# Variants of a minibinder against CmtR

The target was the HTH-type transcriptional regulator CmtR.

Target sequence: MLTLAADIEVLARFGRALADPIRCRILLTLREAPAYPADLAEALQISRTRLSNHLACLRDCGLVVTVPDGRRSRYELADERLGHALDDLRAAVVAVDADRTCPDADEKECC

Starting minibinder: HLSKKEQLALINAEQATTNQQLNAKRAALRRRVRQASRAGDQKKFEKTHATLLKVIIRQLDANAEFEAQKRAVRAQQ

Here is the predicted structure of the unmutated complex.
């Protein structure tokens, strides 16, 4: 049975996750390869604490998963279809002038 | 002396060349990561995988910079 309200909530959650540039960089990186948190933090040049908070947000939103790998865990996109969705969003979004205004998501809010 | 159109064309060409080079480097690194994983060589896997992540992020950053350059050209009077 189709549930429009549930679809709206899923889309809104996805949008809130994408409202942060750091989370977008994380997702686009994981689109290309799984990553260990320490390596990802170094490569993105952000603190491990800040990265951990963003990864927790993405995990709680269902966009990334952790996979055990011996003594370490790595992060991956939760679903291959999320990678395709990111590609389609990037292709479909019309380039807009940098000074065009859109309402910003609250930086403190996670999914 | 270059027109906006000519400047944009030069940036686009440099961007394409950069992406071609980085795509090839990433493909080679991915092969090495798979080889290290199959061989059970954990130290080589970890080193090569970390290098792959740095190249991926370098490419994302390079493309963001190219887009910023194109925006600056479009904003000229």
């Amino acid at each position: 049975m189709l549930t429009l309200a549930a679809d709206i909530e899923v889309l809104a959650r996805f949008g809130r996750a994408l409202a942060d540039p750091i989370r977008c960089r994380i997702l686009l990186t994981l689109r290309e390869a799984p990553a260990y948190p320490a390596d990802l933090a170094e490569a993105l040049q952000i603190s491990r604490t800040r990265l951990s908070n963003h990864l927790a947000c993405l995990r709680d939103c269902g966009l990334v998963v952790t996979v055990p790998d011996g003594r370490r865990s790595r992060y991956e996109l939760a679903d291959e279809r999320l990678g395709h969705a990111l590609d389609d969003l990037r292709a479909a979004v019309v380039a807009v002038d940098a000074d065009r205004t859109c309402p910003d998501a609250d930086e403190k809010e996670c999914c | 002396h270059l027109s906006k159109k000519e400047q944009l064309a030069l940036i686009n060409a440099e961007q394409a060349t950069t992406n071609q080079q980085l795509n090839a480097k990433r493909a080679a690194l991915r092969r090495r990561v798979r080889q290290a994983s199959r061989a059970g060589d954990q130290k080589k896997f970890e080193k090569t995988h970390a290098t792959l992540l740095k190249v991926i992020i370098r490419q994302l950053d390079a493309n963001a910079e190219f887009e910023a350059q194109k925006r600056a050209v479009r904003a000229q009077q």

All structures and binding effects described here were predicted by computer, and none was measured in an experiment.

## Glycine in place of Ala50

The starting design served as the first reference, meaning the best design so far. Its Ala50, in helix 2, only grazed the target's Asp39. With glycine there, predicted binding was reduced, and alanine stayed. No reliable bound structure emerged, but glycine's flexibility may have destabilized the helix.

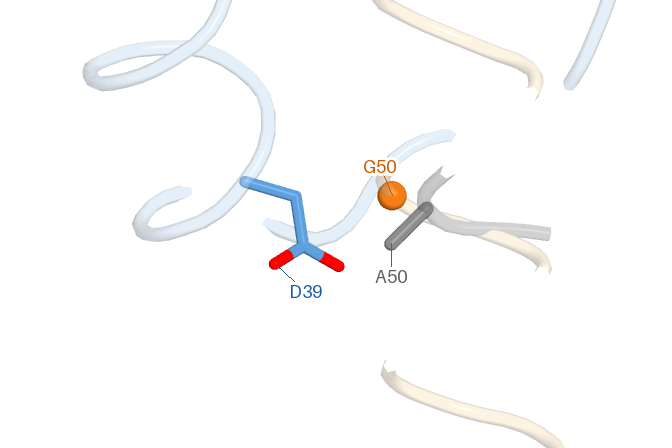
Glycine (orange) in place of Ala50 (gray), with target Asp39 (blue). The close-ups each come from a single predicted structure, whose polar contacts are dashed; a bond that most other predictions lack is treated as absent in the text.

## Valine in place of Ile57

This change trimmed one carbon from binder Ile57, which rested against the target's helical residues Thr29, Ala43 and Leu44. The variant was predicted to bind better and became the reference. Valine kept the same partners, so the smaller side chain probably fitted them more comfortably. Elsewhere, binder Arg30 lost its salt bridge to target Glu32, and binder His49 its packing against target Pro34 and Tyr36.

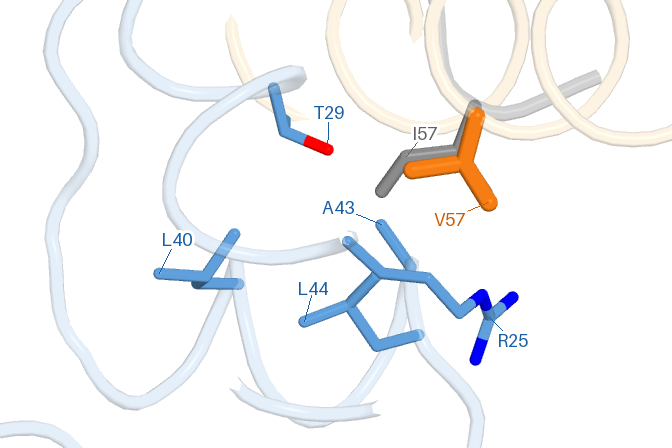
Valine in place of Ile57, with target Thr29, Leu40, Ala43 and Leu44.

## Arginine in place of Lys54

Binder Lys54 lay against target Glu42 and Ala43, forming a salt bridge with the glutamate. Arginine left predicted binding essentially unchanged, and lysine was retained. The salt bridge and the Ala43 contact both survived, suggesting that either long, positive side chain could serve.

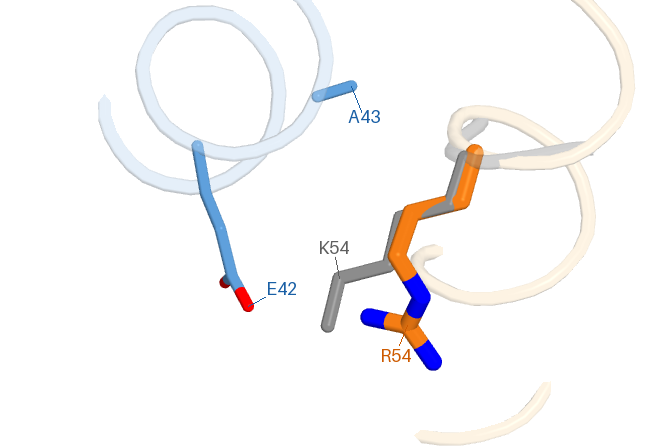
Arginine in place of Lys54, with target Glu42 and Ala43.

## Tyrosine in place of Gln42, isoleucine in place of Lys54, serine in place of Ile56

In the binder's second helix, Gln42 had no lasting partner, Lys54 met target Glu42 and Ala43, and Ile56 covered target Thr29 and Glu32. The variant scored far below the reference and was dropped. It could not be placed on the target with confidence. Losing the lysine's charge or the isoleucine's nonpolar surface could have been costly, but the effects were not separated.

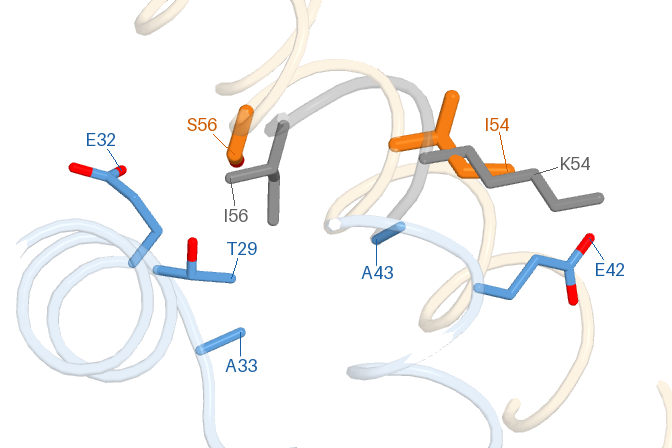
Isoleucine in place of Lys54 and serine in place of Ile56, with target Thr29, Glu32, Glu42 and Ala43.

## Lysine in place of Leu53

Binder Leu53 sat against target Ala35 and Asp39, where a loop led into a helix. The predicted effect of lysine was strongly negative, so leucine remained. The bound arrangement was uncertain. A charged group probably suffered in a spot where close packing would have shielded it from water.

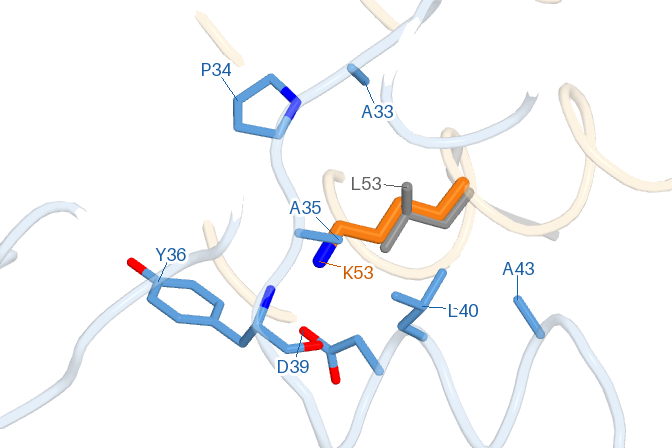
Lysine in place of Leu53, overlaid on the reference pose, with target Ala35, Asp39 and Leu40.

## Phenylalanine in place of Gln42 and Leu60, alanine in place of Glu46

Binder Glu46 formed a salt bridge with Arg72 on a target strand, while binder Leu60 touched target Leu28 and Thr29. Binder Gln42 made no consistent contact. Predicted binding fell sharply, and the reference stood. With no dependable complex to inspect, the lost charge pair and crowding at position 60 both remained possible explanations.

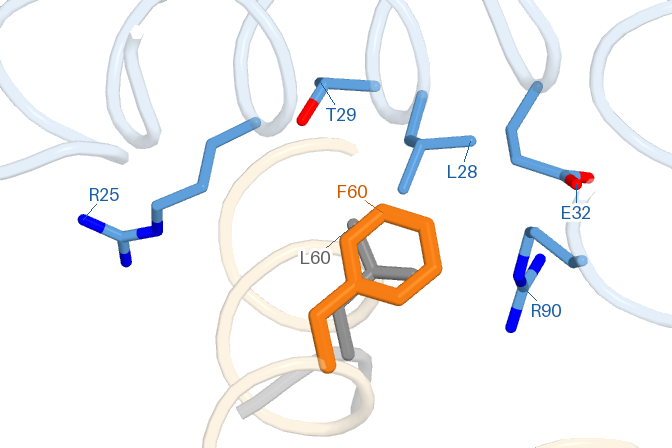
Phenylalanine in place of Leu60, with target Arg25, Leu28 and Thr29.

## Valine in place of Arg30, tryptophan in place of Glu46, leucine in place of Ala50

From binder helix 1, Arg30 hydrogen-bonded to the backbone of target Glu32. Binder Glu46 paired with target Arg72, and binder Ala50 touched target Asp39. This variant was predicted to bind worse and was set aside. Val30 had no stable partner, Trp46 leaned on Arg72, and Leu50 reached target Asp39 and Glu42. Nonpolar contact with these charged residues apparently did not repay the lost polar interactions.

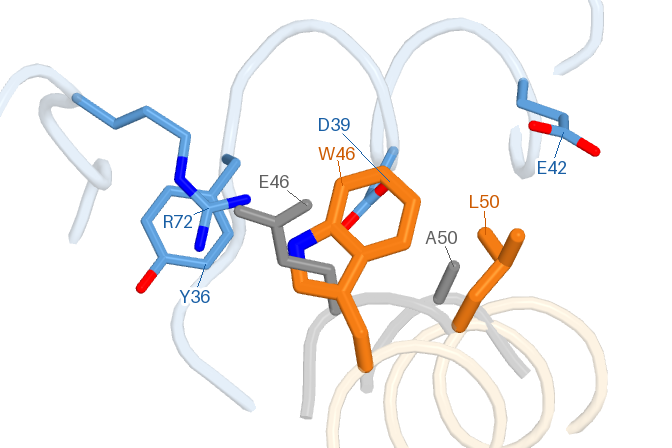
Tryptophan in place of Glu46 and leucine in place of Ala50, with target Asp39, Glu42 and Arg72.

## Asparagine in place of His49

Binder His49 hydrogen-bonded to the backbone of Pro34 in a target loop. Asparagine improved predicted binding and was carried forward with Val57. The backbone bond persisted. In addition, binder Arg30 regained its salt bridge with target Glu32, and binder Gln42 formed hydrogen bonds to target Tyr36 and Asp69. The smaller side chain may have let the binder settle differently against the loop.

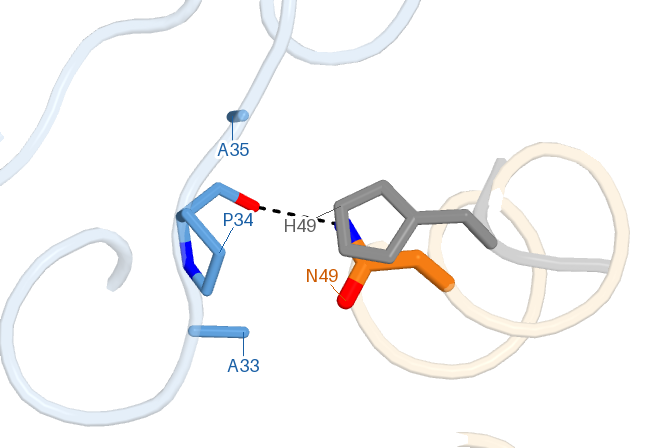
Asparagine in place of His49, with target Ala33, Pro34 and Ala35.

## Aspartate in place of Leu60

In the new reference, binder Leu60 rested on target Leu28. The aspartate variant scored far lower and was discarded. Asp60 gave up that contact and merely brushed target Arg25, although binder Glu46 gained packing against target Arg72. A short, charged side chain was presumably a poor cover for the hydrophobic Leu28.

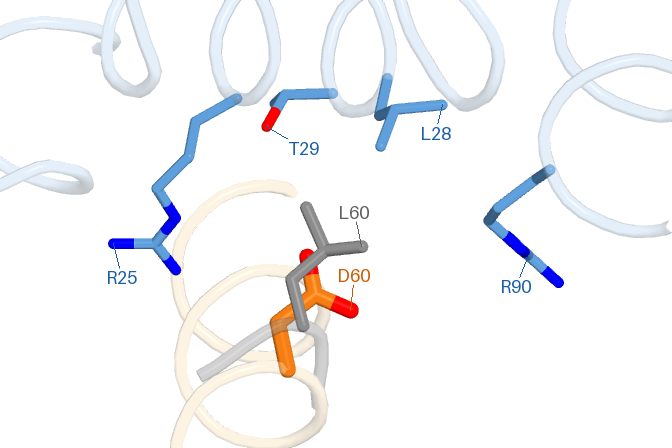
Aspartate in place of Leu60, with target Arg25, Leu28 and Thr29.

## Isoleucine in place of Thr17

Thr17, in binder helix 1, had no regular contact with the target. Predicted binding was about the same with isoleucine, which was not adopted. The new side chain found no partner either, as expected for a position away from the interface.

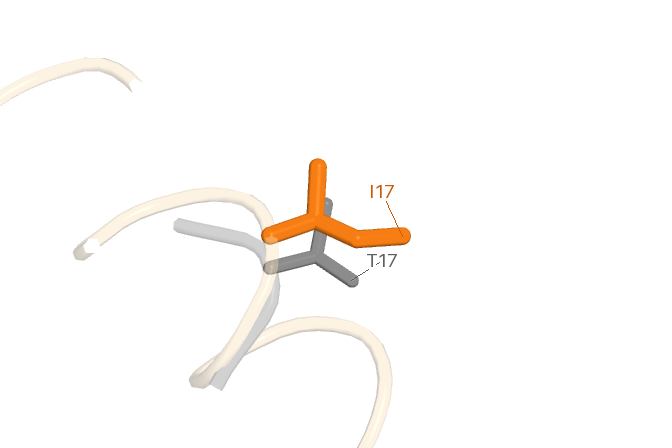
Isoleucine in place of Thr17, with no target residue near enough to show.

## Isoleucine in place of Val57

This change restored the starting residue where binder Val57 met target Thr29, Ala43 and Leu44. The predicted effect was negative, and valine stayed. Isoleucine touched the same residues, so the contacts alone did not explain the difference. Valine had now been favored with either histidine or asparagine at position 49, consistent with limited room at this site.

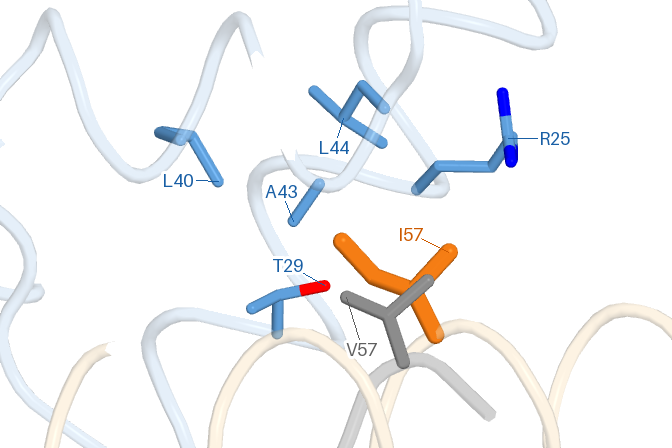
Isoleucine in place of Val57, with target Thr29, Leu40, Ala43 and Leu44.

## Lysine in place of Arg26, aspartate in place of Glu46, isoleucine in place of Leu60

Binder Arg26 lay along target Glu32 in a salt bridge. Binder Glu46 touched target Tyr36 and paired with Arg72, while binder Leu60 contacted target Leu28. The variant was predicted to bind far worse and was not kept. Although every change preserved chemical class, no trustworthy complex resulted. Aspartate may have been too short to reach Arg72 well, but this variant alone could not assign the loss.

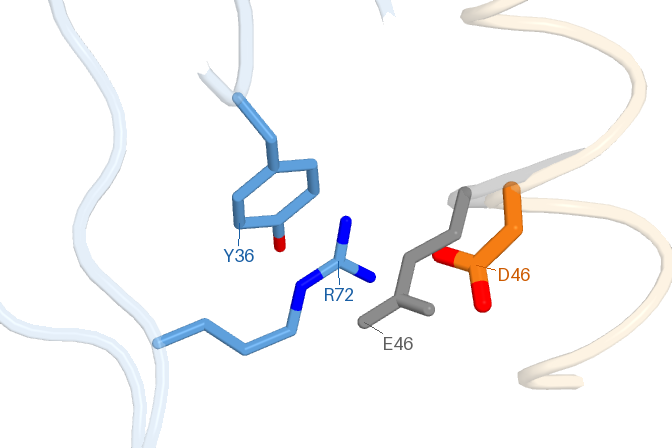
Aspartate in place of Glu46, overlaid on the reference pose, with target Tyr36 and Arg72.

## Serine in place of Glu46, lysine in place of Ala50, methionine in place of Ala75

Binder Glu46 engaged target Tyr36 and Arg72, binder Ala50 met target Asp39, and binder Ala75 lacked a steady partner. Predicted binding was reduced, leaving the reference in place. Ser46 only skimmed target Tyr36, Asp39 and Arg72, and Met75 grazed target Asp99. Lys50 kept the Asp39 contact and added a salt bridge to target Glu42. That gain seemingly could not offset losing the Arg72 bridge and the bond from binder Gln42 to target Asp69.

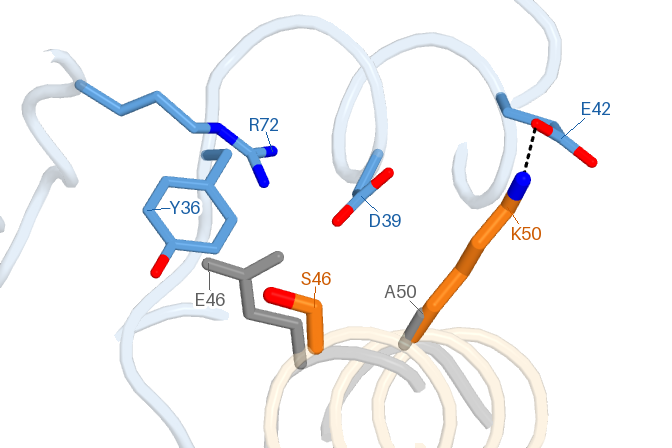
Serine in place of Glu46 and lysine in place of Ala50, with target Tyr36, Asp39, Glu42 and Arg72.

## Proline in place of Arg30, tryptophan in place of Arg71, glutamate in place of Arg74

Of these binder arginines, Arg30 paired with target Glu32, Arg71 had no lasting contact, and Arg74 lightly touched target Ala98. The variant scored below the reference and was dropped. None of the new residues held a target contact, and binder Arg26 stopped packing against Glu32. Proline was a plausible cause, since it removed a salt bridge and could have distorted helix 1, but it was not tested alone.

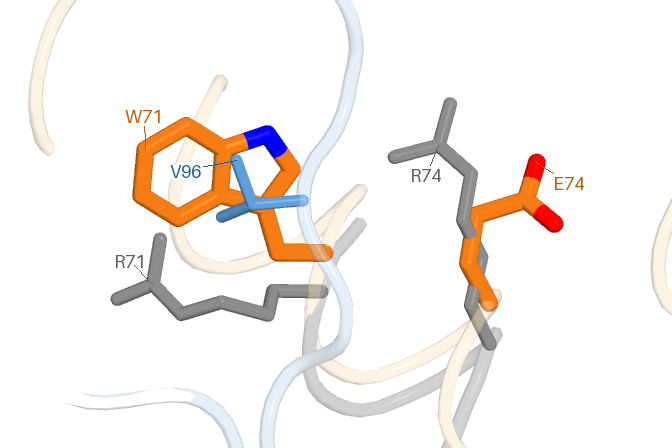
Tryptophan in place of Arg71 and glutamate in place of Arg74, with target Val96.

## Lysine in place of Arg26, histidine in place of Asn49, isoleucine in place of Leu60

Binder Arg26 packed and paired with target Glu32, binder Asn49 bonded to the backbone of target Pro34, and binder Leu60 touched target Leu28. Predicted binding improved, and all three changes entered the reference. Lys26 kept the salt bridge, His49 both bonded to and rested on Pro34, and Ile60 reached target Thr29 as well as Leu28. Binder Gln42 lost its hydrogen bonds to the target, and binder Glu46 its contact with target Tyr36.

Better packing may have helped, though no single change could be credited. Lys26 and Ile60 had fared badly alongside Asp46, which now cast suspicion on the aspartate, with the caveat that position 49 also differed.

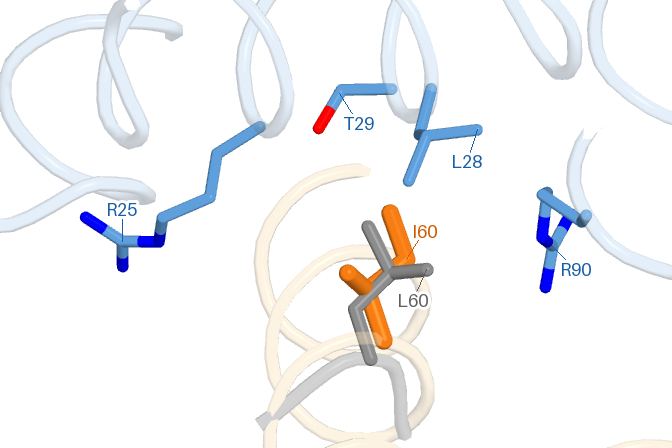
Isoleucine in place of Leu60, with target Arg25, Leu28 and Thr29.

## Serine in place of Ile60

Binder Ile60 lay across target Leu28 and Thr29. With serine, the predicted effect was strongly negative, and isoleucine was retained. Ser60 made no stable contact. Like the aspartate variant, this suggested that the position needed a sizeable hydrophobic side chain.

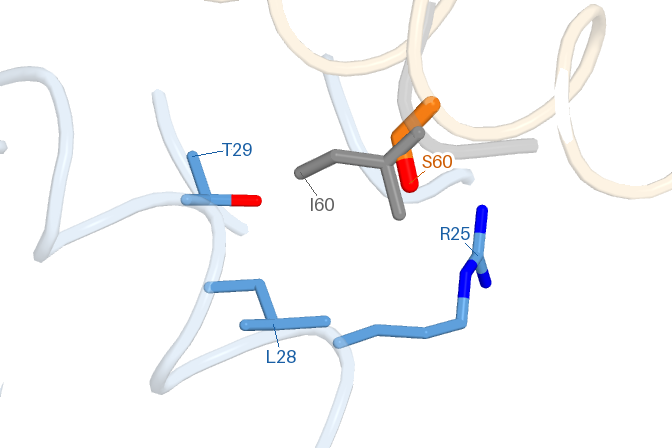
Serine in place of Ile60, with target Arg25, Leu28 and Thr29.

## Tyrosine in place of His49 and Leu53, asparagine in place of Ile56

Binder His49 engaged target Pro34, binder Leu53 met target Ala35 and Asp39, and binder Ile56 covered target Thr29 and Glu32. The variant scored far below the reference and was set aside. Its position on the target was unresolved. The rings may have crowded the target loop, or asparagine may have weakened nonpolar packing.

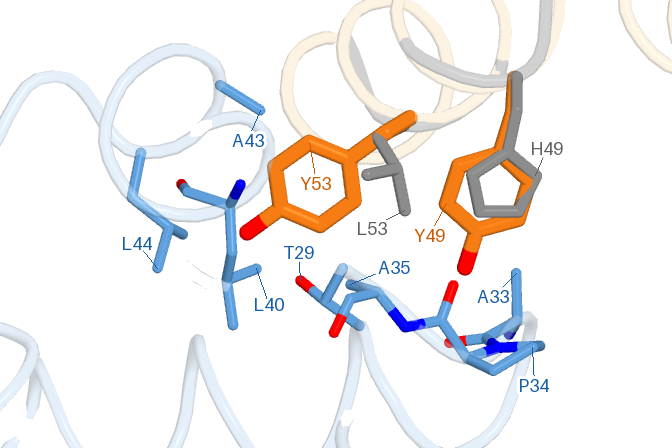
Tyrosine in place of His49 and Leu53, overlaid on the reference pose, with target Pro34, Ala35 and Leu40.

## Arginine in place of Gln20, aspartate in place of Lys43, valine in place of Ala62

None of these binder residues, Gln20 in helix 1 or Lys43 and Ala62 in helix 2, consistently touched the target. Predicted binding was effectively unchanged, and the reference stood. The replacements also stayed out of contact, which probably explained why even a charge reversal mattered little.

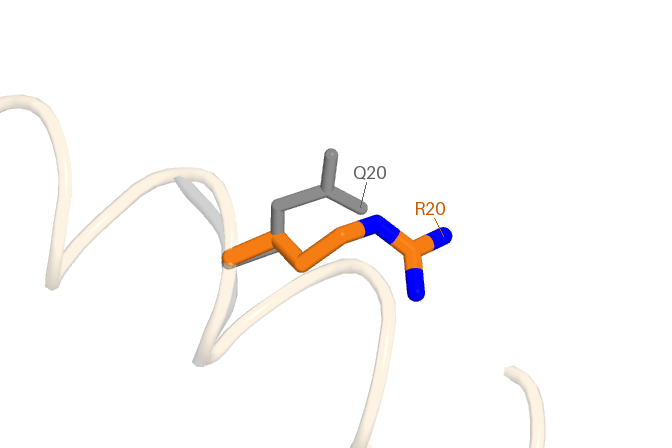
Arginine in place of Gln20, with no target residue near enough to show.

## The final design and the target's preferences

The best design carried lysine in place of Arg26, valine in place of Ile57 and isoleucine in place of Leu60. It was predicted to bind far better than the start, with a confidently modelled interface.

Final sequence: HLSKKEQLALINAEQATTNQQLNAKKAALRRRVRQASRAGDQKKFEKTHATLLKVIVRQIDANAEFEAQKRAVRAQQ

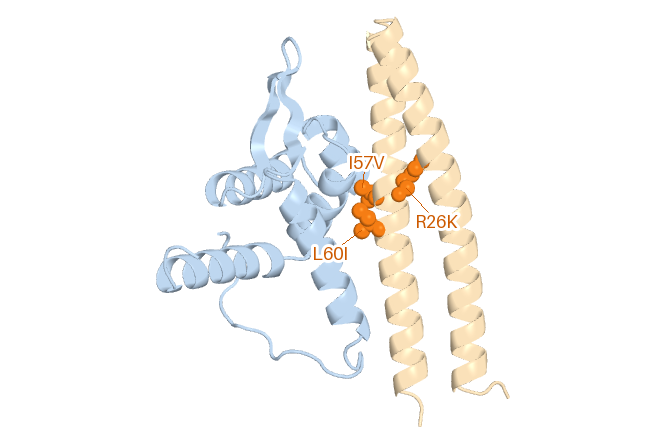
The final complex, with the target pale blue, the binder pale orange and side chains differing from the start as orange spheres.

The predictions favored an aliphatic core on binder helix 2: Leu53 against target Ala35 and Asp39, Ile56 against target Thr29 and Glu32, Val57 against target Thr29, Ala43 and Leu44, and Ile60 against target Leu28 and Thr29. Valine was preferred to isoleucine at 57, and alanine to glycine at nearby 50.

Around this core, the favored design matched the target's charges. Binder Lys26 and Arg30 paired with target Glu32, and either lysine or arginine at 54 with target Glu42. Binder Glu46 paired with target Arg72, and binder Asp61, never varied, with target Arg25. At binder position 49, both histidine and asparagine supplied a hydrogen bond to the backbone of target Pro34.

The predictions argued against lysine at binder position 53 and against small polar or acidic residues at 60. Aromatic rings in the core, polar residues at 56, and replacements of Arg30 or Glu46 also looked unfavorable, although that evidence came only from combined changes.